Client: The target is a HIT family protein from Bacilli, with this sequence: MKDCIFCSGLEANQVFLETDFFKVLLDKFPVQDGHILIVSKNHWMSLTELTDDELVDLIRLEKRLVAIIEDNFDVLGTTVLQNDAGVMEEGTHFHAHIVPRYRNDGFYDNQILEHHELSTDSLIRTIVEQF

The starting binder is: GSGWTEAQLEAEIARLKAERRALRAEQGRLRKAGYGLMYLLVKLKNSDPEKRAETQAELAIVEAAFDEVMSKLRAVMRRLNEVDDDLEEVRRAQ

Structure prediction before any mutation:
């Protein structure tokens, strides 16, 4: 996609590791030192668009990066997360975050979340019925 | 130090945590601004060739704003590391 940060906005030296389906880079606006992005090479807007080969590549890459970080650096652990669809930052495409974590590091400080209702009974039933 | 009371240590921890909370808020604002500017840069670089001269002036302005955001964020991250170091030092004194 022409107007996508990850399709056409990456600098040559920003990517430090690649797999068949992903580019690995540091977030330019990190929440913590070592904040990594795993960005799909294909312009996907949802986890549901990834192929089985892409999904396997993704989870193996996440597993390996988590292990490397936790085995070699003095961290409490890592947060692995991804936003999907309309929750992703505008101008991006599918990507996962890996963030080093520390005790009482303020990762969730200043979070403000409006309550929105969702029937958990209906959610469970729908998932089970459509699985 | 050996001259600090429990109350003084607790007050310093509270002060450092308040500073960290403010730094995290600023970090969030800078992160949001940075992504917005990066998206704008991509759009401007992909714009109509017929408007290249006007776009070059706009690109320079946006690039300067992006550099300022990056500089401020680096300073915030540096101060966050200092606050974390200070918190560990005060807690060891307890």
């Amino acid at each position: 996609m022409k107007d996508c940060i990850f399709c056409s906005g990456l600098e040559a030296n920003q990517v430090f590791l690649e797999t068949d389906f992903f580019k690995v880079l540091l977030d330019k606006f990190p929440v913590q030192d070592g904040h990594i992005l795993i960005v799909s090479k294909n312009h996907w807007m949802s986890l549901t668009e990834l192929t089985d080969d892409e999904l396997v590549d993704l989870i193996r890459l996440e597993k390996r990066l988590v292990a490397i970080i936790e085995d070699n650096f003095d961290v409490l652990g890592t947060t692995v997360l991804q936003n999907d669809a309309g929750v992703m930052e505008e101008g991006t495409h599918f990507h996962a975050h890996i963030v080093p974590r520390y005790r009482n590091d303020g990762f969730y400080d200043n979070q403000i979340l409006e309550h929105h209702e969702l029937s958990t009974d209906s959610l469970i039933r729908t998932i089970v019925e459509q699985f | 130090g050996s001259g600090w009371t429990e109350a003084q240590l607790e007050a310093e921890i509270a002060r450092l945590k308040a500073e960290r909370r403010a730094l995290r808020a600023e970090q969030g604002r800078l992160r949001k601004a940075g992504y917005g500017l990066m998206y704008l840069l991509v759009k401007l670089k992909n714009s109509d060739p017929e408007k290249r001269a006007e776009t070059q002036a706009e690109l320079a302005i946006v690039e300067a704003a992006f550099d300022e955001v990056m500089s401020k964020l680096r300073a915030v991250m540096r101060r966050l590391n200092e606050v974390d170091d200070d918190l560990e030092e005060v807690r060891r004194a307890q």

Consultant: All the structures and binding changes here are computed predictions, not measurements.

Client: Does mutating the binder's R to H at position 31 make it better or worse?

Consultant: Worse, by prediction. R31, in the first helix, forms a salt bridge with target D27, lies against F29 and hydrogen bonds to its backbone. Histidine keeps both F29 contacts and bonds to target E89, but loses the bridge, probably because it is shorter and mostly uncharged.

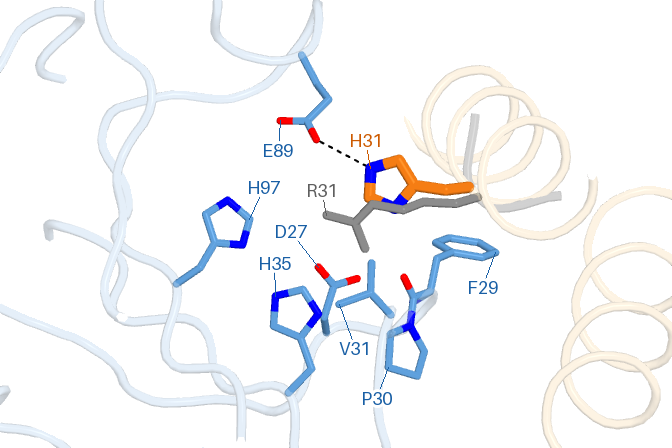
R to H at position 31 near target D27, F29 and E89, with the old side chain gray, the new one orange and target residues blue. Only one of the repeated predictions is pictured each time, with dashes for its possible hydrogen bonds; the text counts only contacts that most of the models share.

Client: What would you expect from V to Y at position 42?

Consultant: Expect weaker binding. V42, late in the first helix, rests on target D3 and I5. Tyrosine reaches C4, S8 and G9 but leaves D3, while binder Y35 loses contact with target E89 and T92. The large ring may unsettle its neighbours.

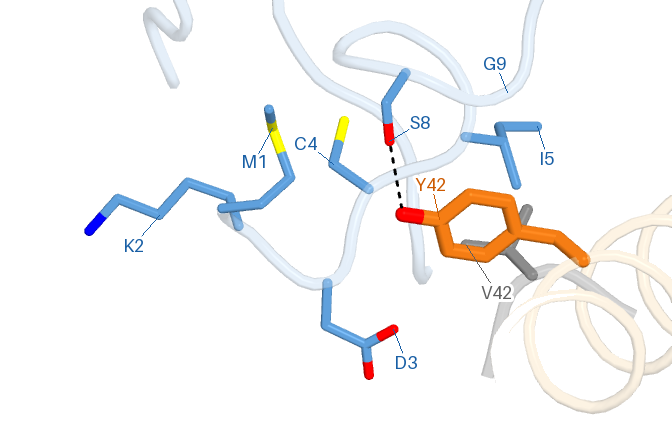
V to Y at position 42, beside target D3, C4, I5 and S8.

Client: Is the variant with R to K at position 31 a poorer binder than the running best?

Consultant: Yes, it is predicted to be poorer. Lysine still touches target F29 but makes neither the backbone bond nor the D27 bridge, and binder Y35 loses its own bond to D27. Charge alone seems insufficient: arginine's broad tip can donate hydrogen bonds to several partners at once.

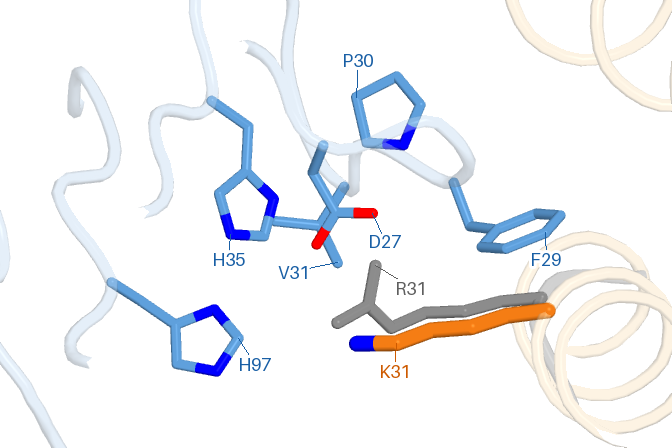
R to K at position 31, near target D27 and F29.

Client: How's binding affected by Q to D at position 27, R to G at position 31 and N to G at position 46?

Consultant: Very negatively, in the prediction. Binder Q27 normally bonds to the backbone of target P30 and V31, and N46, in the loop between the helices, holds target K2 and D3. The variant has no reliable placement, so its contacts are unknown. Removing these side chains along with R31 plausibly strips away too many anchors.

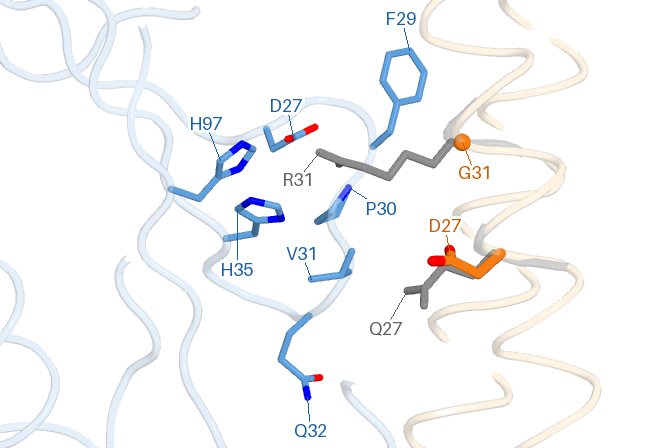
R to G at position 31 and Q to D at position 27, laid onto the earlier design's pose near target D27, F29, P30 and V31.

Client: Can a variant with K to I at position 32, N to D at position 46 and M to R at position 77 out-bind the running best?

Consultant: No, it is predicted to fall short. Binder D46 gives up asparagine's hydrogen bonds and puts a negative charge near target D3, a possible repulsion. Position 77, in the second helix, shifts from target Q32 to P30, and position 32 loses a faint touch on E89. No single mutation can be blamed.

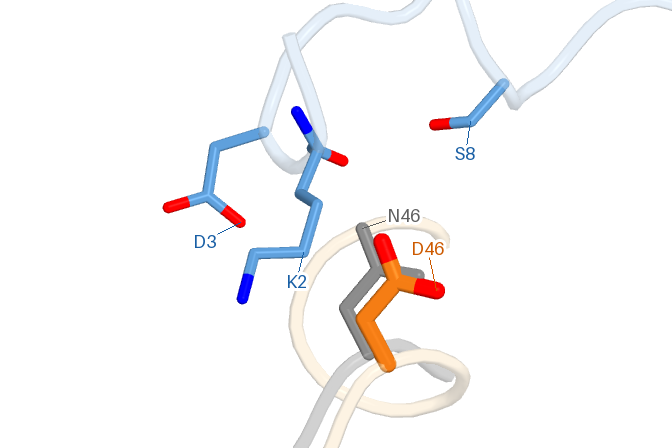
N to D at position 46, near target K2, D3 and S8.

Client: True or false: R to Y at position 31, Y to H at position 39 and V to S at position 42 would cost the binder some binding.

Consultant: True; the predicted loss is large, and no dependable pose emerges. Besides removing R31's salt bridge, the set puts smaller, polar side chains where binder Y39 and V42 cover target D3 and I5. Both changes could contribute.

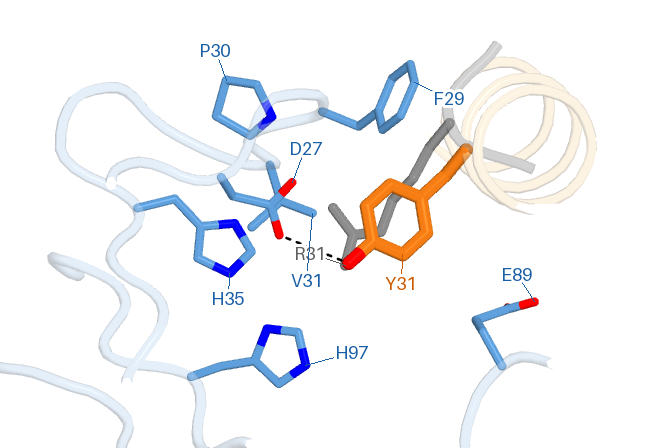
R to Y at position 31, with target D27, F29 and E89.

Client: Do K to N at position 32, Y to K at position 39 and F to L at position 66 make a better or a worse binder?

Consultant: Neither; predicted binding stays comparable. Binder K39 leaves target D3 and I5, keeps G91 and forms a salt bridge with E90, perhaps offsetting the lost packing. L66, in the second helix, meets target F29 as phenylalanine does, and N32 has no lasting contact. The running best is still the starting design.

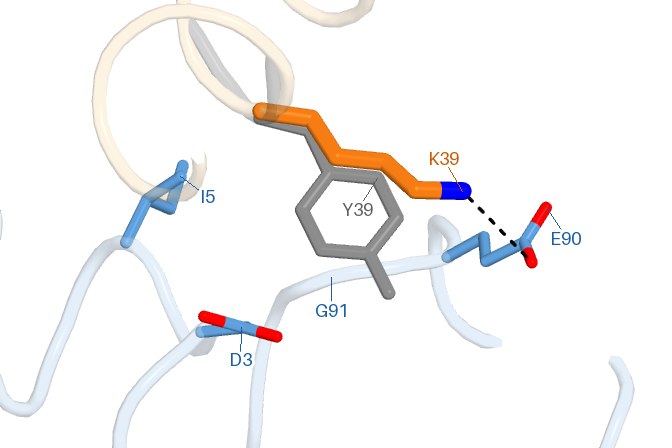
Y to K at position 39, near target D3, I5, E90 and G91.

Client: What would you expect from K to D at position 51?

Consultant: Expect roughly unchanged binding. Neither side chain at this second-helix position holds on to the target, which probably explains why reversing the charge matters so little. The mutation is not kept.

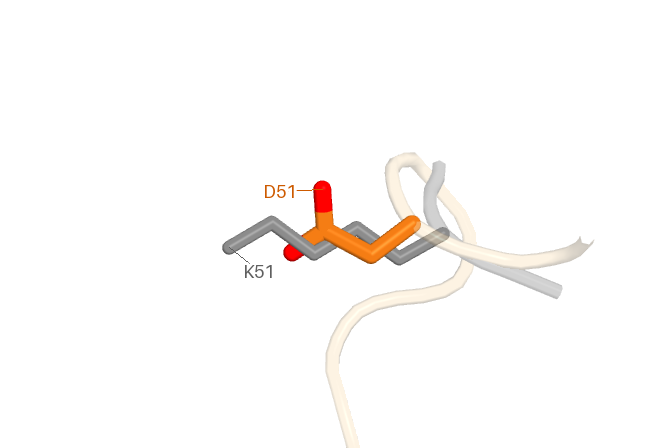
K to D at position 51, with no target residue close enough to be drawn.

Client: Is the variant with R to Q at position 31, Y to L at position 39 and M to L at position 77 poorer than the running best?

Consultant: Yes, far poorer by prediction, with no trustworthy pose. Neutral glutamine cannot reproduce R31's salt bridge to target D27, which makes it a suspect. The two leucines replace residues touching target I5 and Q32, and their share cannot be separated.

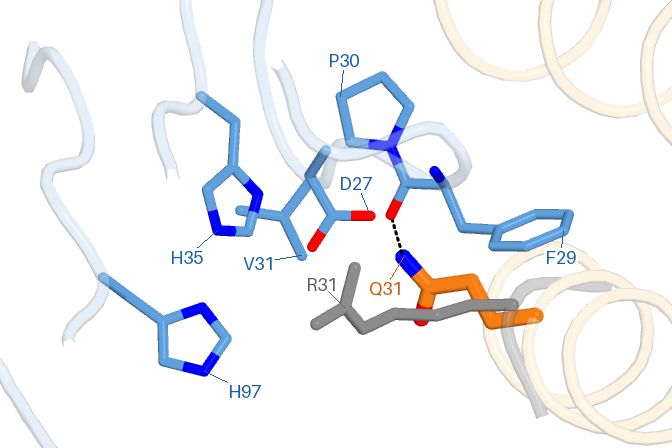
R to Q at position 31, near target D27 and F29.

Client: How's binding affected by K to R at position 43?

Consultant: It isn't, really, in the prediction. At the end of the first helix, both long, positive side chains lie against target D3 without forming a salt bridge. Arginine appears to add nothing, so lysine stays.

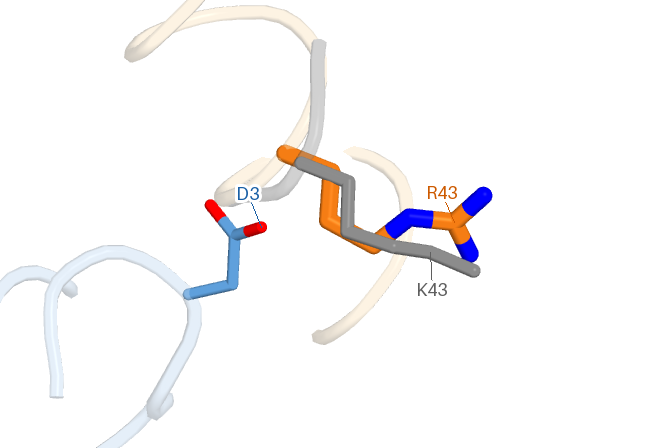
K to R at position 43, beside target D3.

Client: Can a variant with Q to S at position 27, L to E at position 30 and F to W at position 66 out-bind the running best?

Consultant: No, it is predicted to fall far short. Binder S27 no longer reaches the backbone of target P30 and V31, E30 finds no partner, and W66 stays on F29. Binder R20 and R24 also lose backbone bonds to target N104 and V31, though R24 gains a bridge to D109. Together the mutations seem to disturb this hydrogen-bond network.

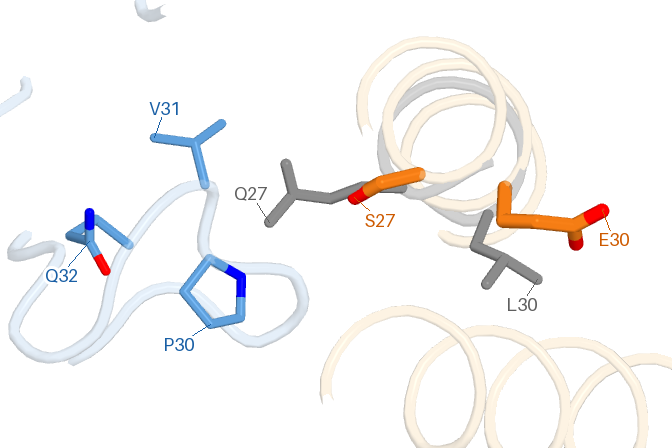
Q to S at position 27 and L to E at position 30, near target P30, V31 and Q32.

Client: True or false: Y to H at position 35, V to A at position 42 and N to Q at position 81 would cost some binding.

Consultant: True, predicted binding drops. Binder Y35, midway along the first helix, bonds to target D27 and lies against F29, E89 and T92. Histidine bonds to E89 instead, giving up D27 and T92. Binder A42 keeps only target I5, and position 81 loses a marginal touch on D33. The smaller side chains may cover too little, though none is isolated here.

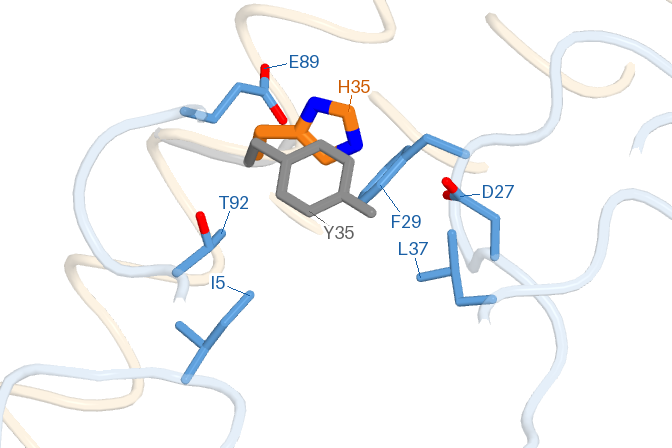
Y to H at position 35, near target D27, F29, E89 and T92.

Client: Does Q to I at position 27 make a better or a worse binder?

Consultant: A worse one, by prediction. Isoleucine's side chain cannot hydrogen bond and only grazes target P30 and V31, while binder R24 also loses its bond to V31. This stretch of target backbone seems to favor a polar partner long enough to reach it.

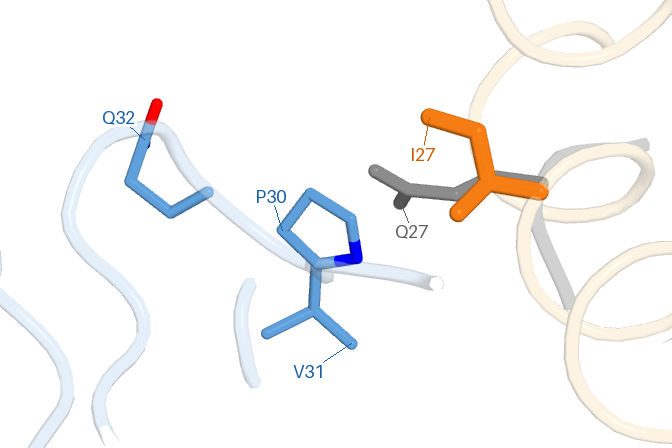
Q to I at position 27, facing target P30, V31 and Q32.

Client: What would you expect from L to I at position 30, Y to L at position 39 and L to Y at position 73?

Consultant: Expect stronger binding, probably. Binder L73, in the second helix, only touches target F29, whereas Y73 rests on F29 and P30 and bonds to their backbone. L39 keeps target I5, E90 and G91 while releasing D3, and I30 brushes F29. Tyrosine's combination of ring and hydroxyl is an appealing explanation, but the credit belongs to the set. All three mutations enter the running best.

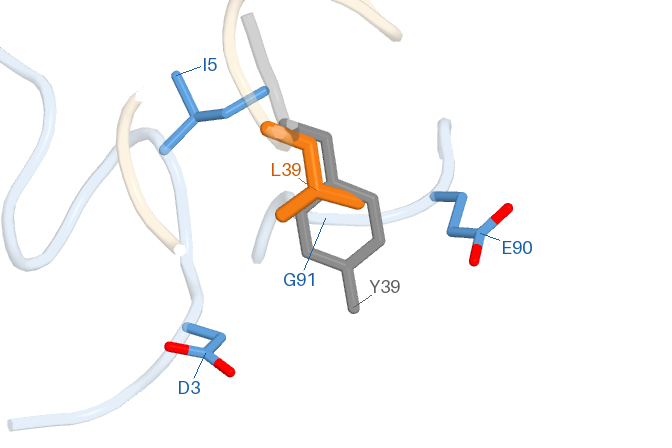
Y to L at position 39, near target D3, I5, E90 and G91.

Client: Is the variant with G to D at position 34 poorer than the running best?

Consultant: Yes, much poorer in the prediction. Binder G34, in the first helix, just skims target F29. Aspartate presses against that residue, and binder Y35 loses its packing on target D27. The contact changes are modest for such a loss, but crowding a charged group against a hydrophobic ring is a plausible cause.

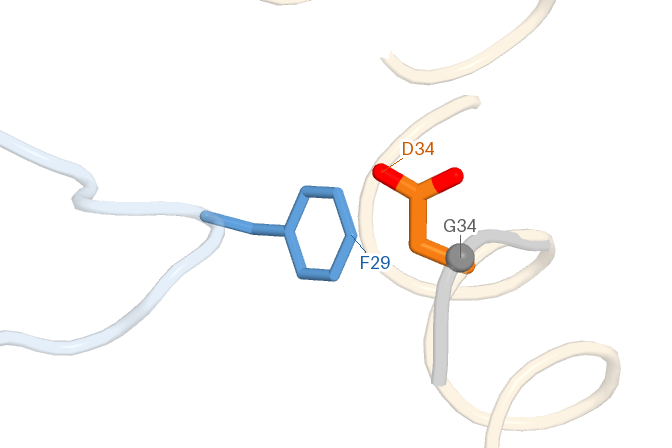
G to D at position 34, beside target F29.

Client: How's binding affected by D to E at position 84?

Consultant: Positively, by prediction. Binder D84, late in the second helix, has no persistent target contact. Glutamate forms a salt bridge with target R103 and a hydrogen bond with N104. The charge is unchanged, so the extra carbon's reach probably makes the difference. E84 joins the running best.

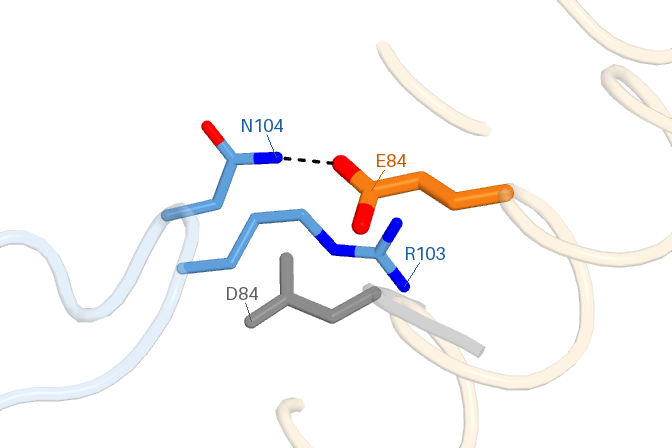
D to E at position 84, with the old binder laid onto the new pose, near target R103 and N104.

Client: Can a variant with R to Y at position 24, L to F at position 44 and E to S at position 84 out-bind the running best?

Consultant: No, it is predicted to fall short. Binder R24, in the first helix, bonds to the backbone of target V31, D105 and G106; tyrosine merely rests on N110. Binder S84 loses the R103 bridge and hardly reaches N104, while position 44 stays out of contact. Either set of lost polar bonds could be responsible.

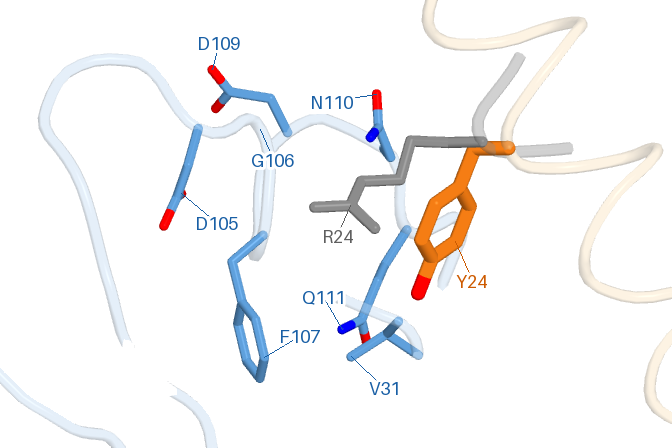
R to Y at position 24, near target V31, D105, G106 and N110.

Client: Which design comes out best overall?

Consultant: The one with L to I at position 30, Y to L at position 39, L to Y at position 73 and D to E at position 84. It is predicted to bind far better than the start, with a confidently modelled interface.

Its sequence is: GSGWTEAQLEAEIARLKAERRALRAEQGRIRKAGYGLMLLLVKLKNSDPEKRAETQAELAIVEAAFDEVMSKYRAVMRRLNEVEDDLEEVRRAQ

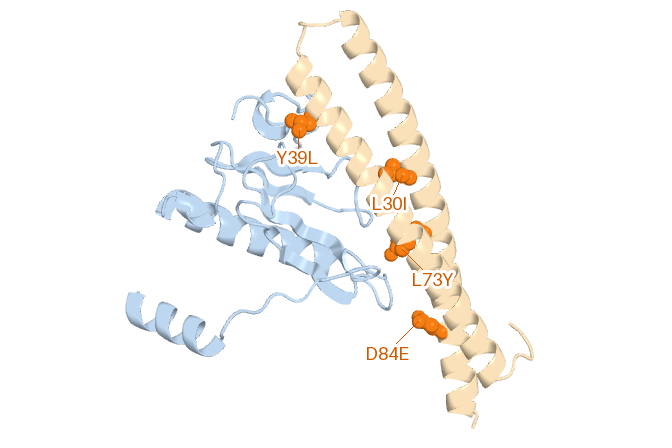
The final complex, with the target pale blue, the binder pale orange and the side chains that differ from the start as orange spheres.

Client: What does this target want from a binder?

Consultant: The predictions favor a hydrophobic surround for target F29, supplied by binder Y35, M38, V62 and F66, with glycine at 34 leaving room. Beside it, they favor arginine at 31 and tyrosine at 35, both engaging target D27. Every variant replacing R31 has weaker predicted binding.

Binder R20, R21 and R24 hold the target loop from N104 to N110, largely through hydrogen bonds involving backbone. Glutamine at 27 fares better than isoleucine, although it is not among the final model's main contacts. Near target I5, the favored design has medium-sized hydrophobic residues, L39 and V42.

On the second helix, the predictions favor glutamate at 84, long enough to reach target R103. Binder Y73 offers a hydroxyl that, in the final model, bonds to target Q32 and the backbone of D105. Binder E63, R74 and D85 add salt bridges to target K28, D33 and R103, respectively.

The predictions argue against aspartate at 34, a bulky ring at 42 and shortening the polar anchors, and less certainly against a negative charge at 46, near target D3.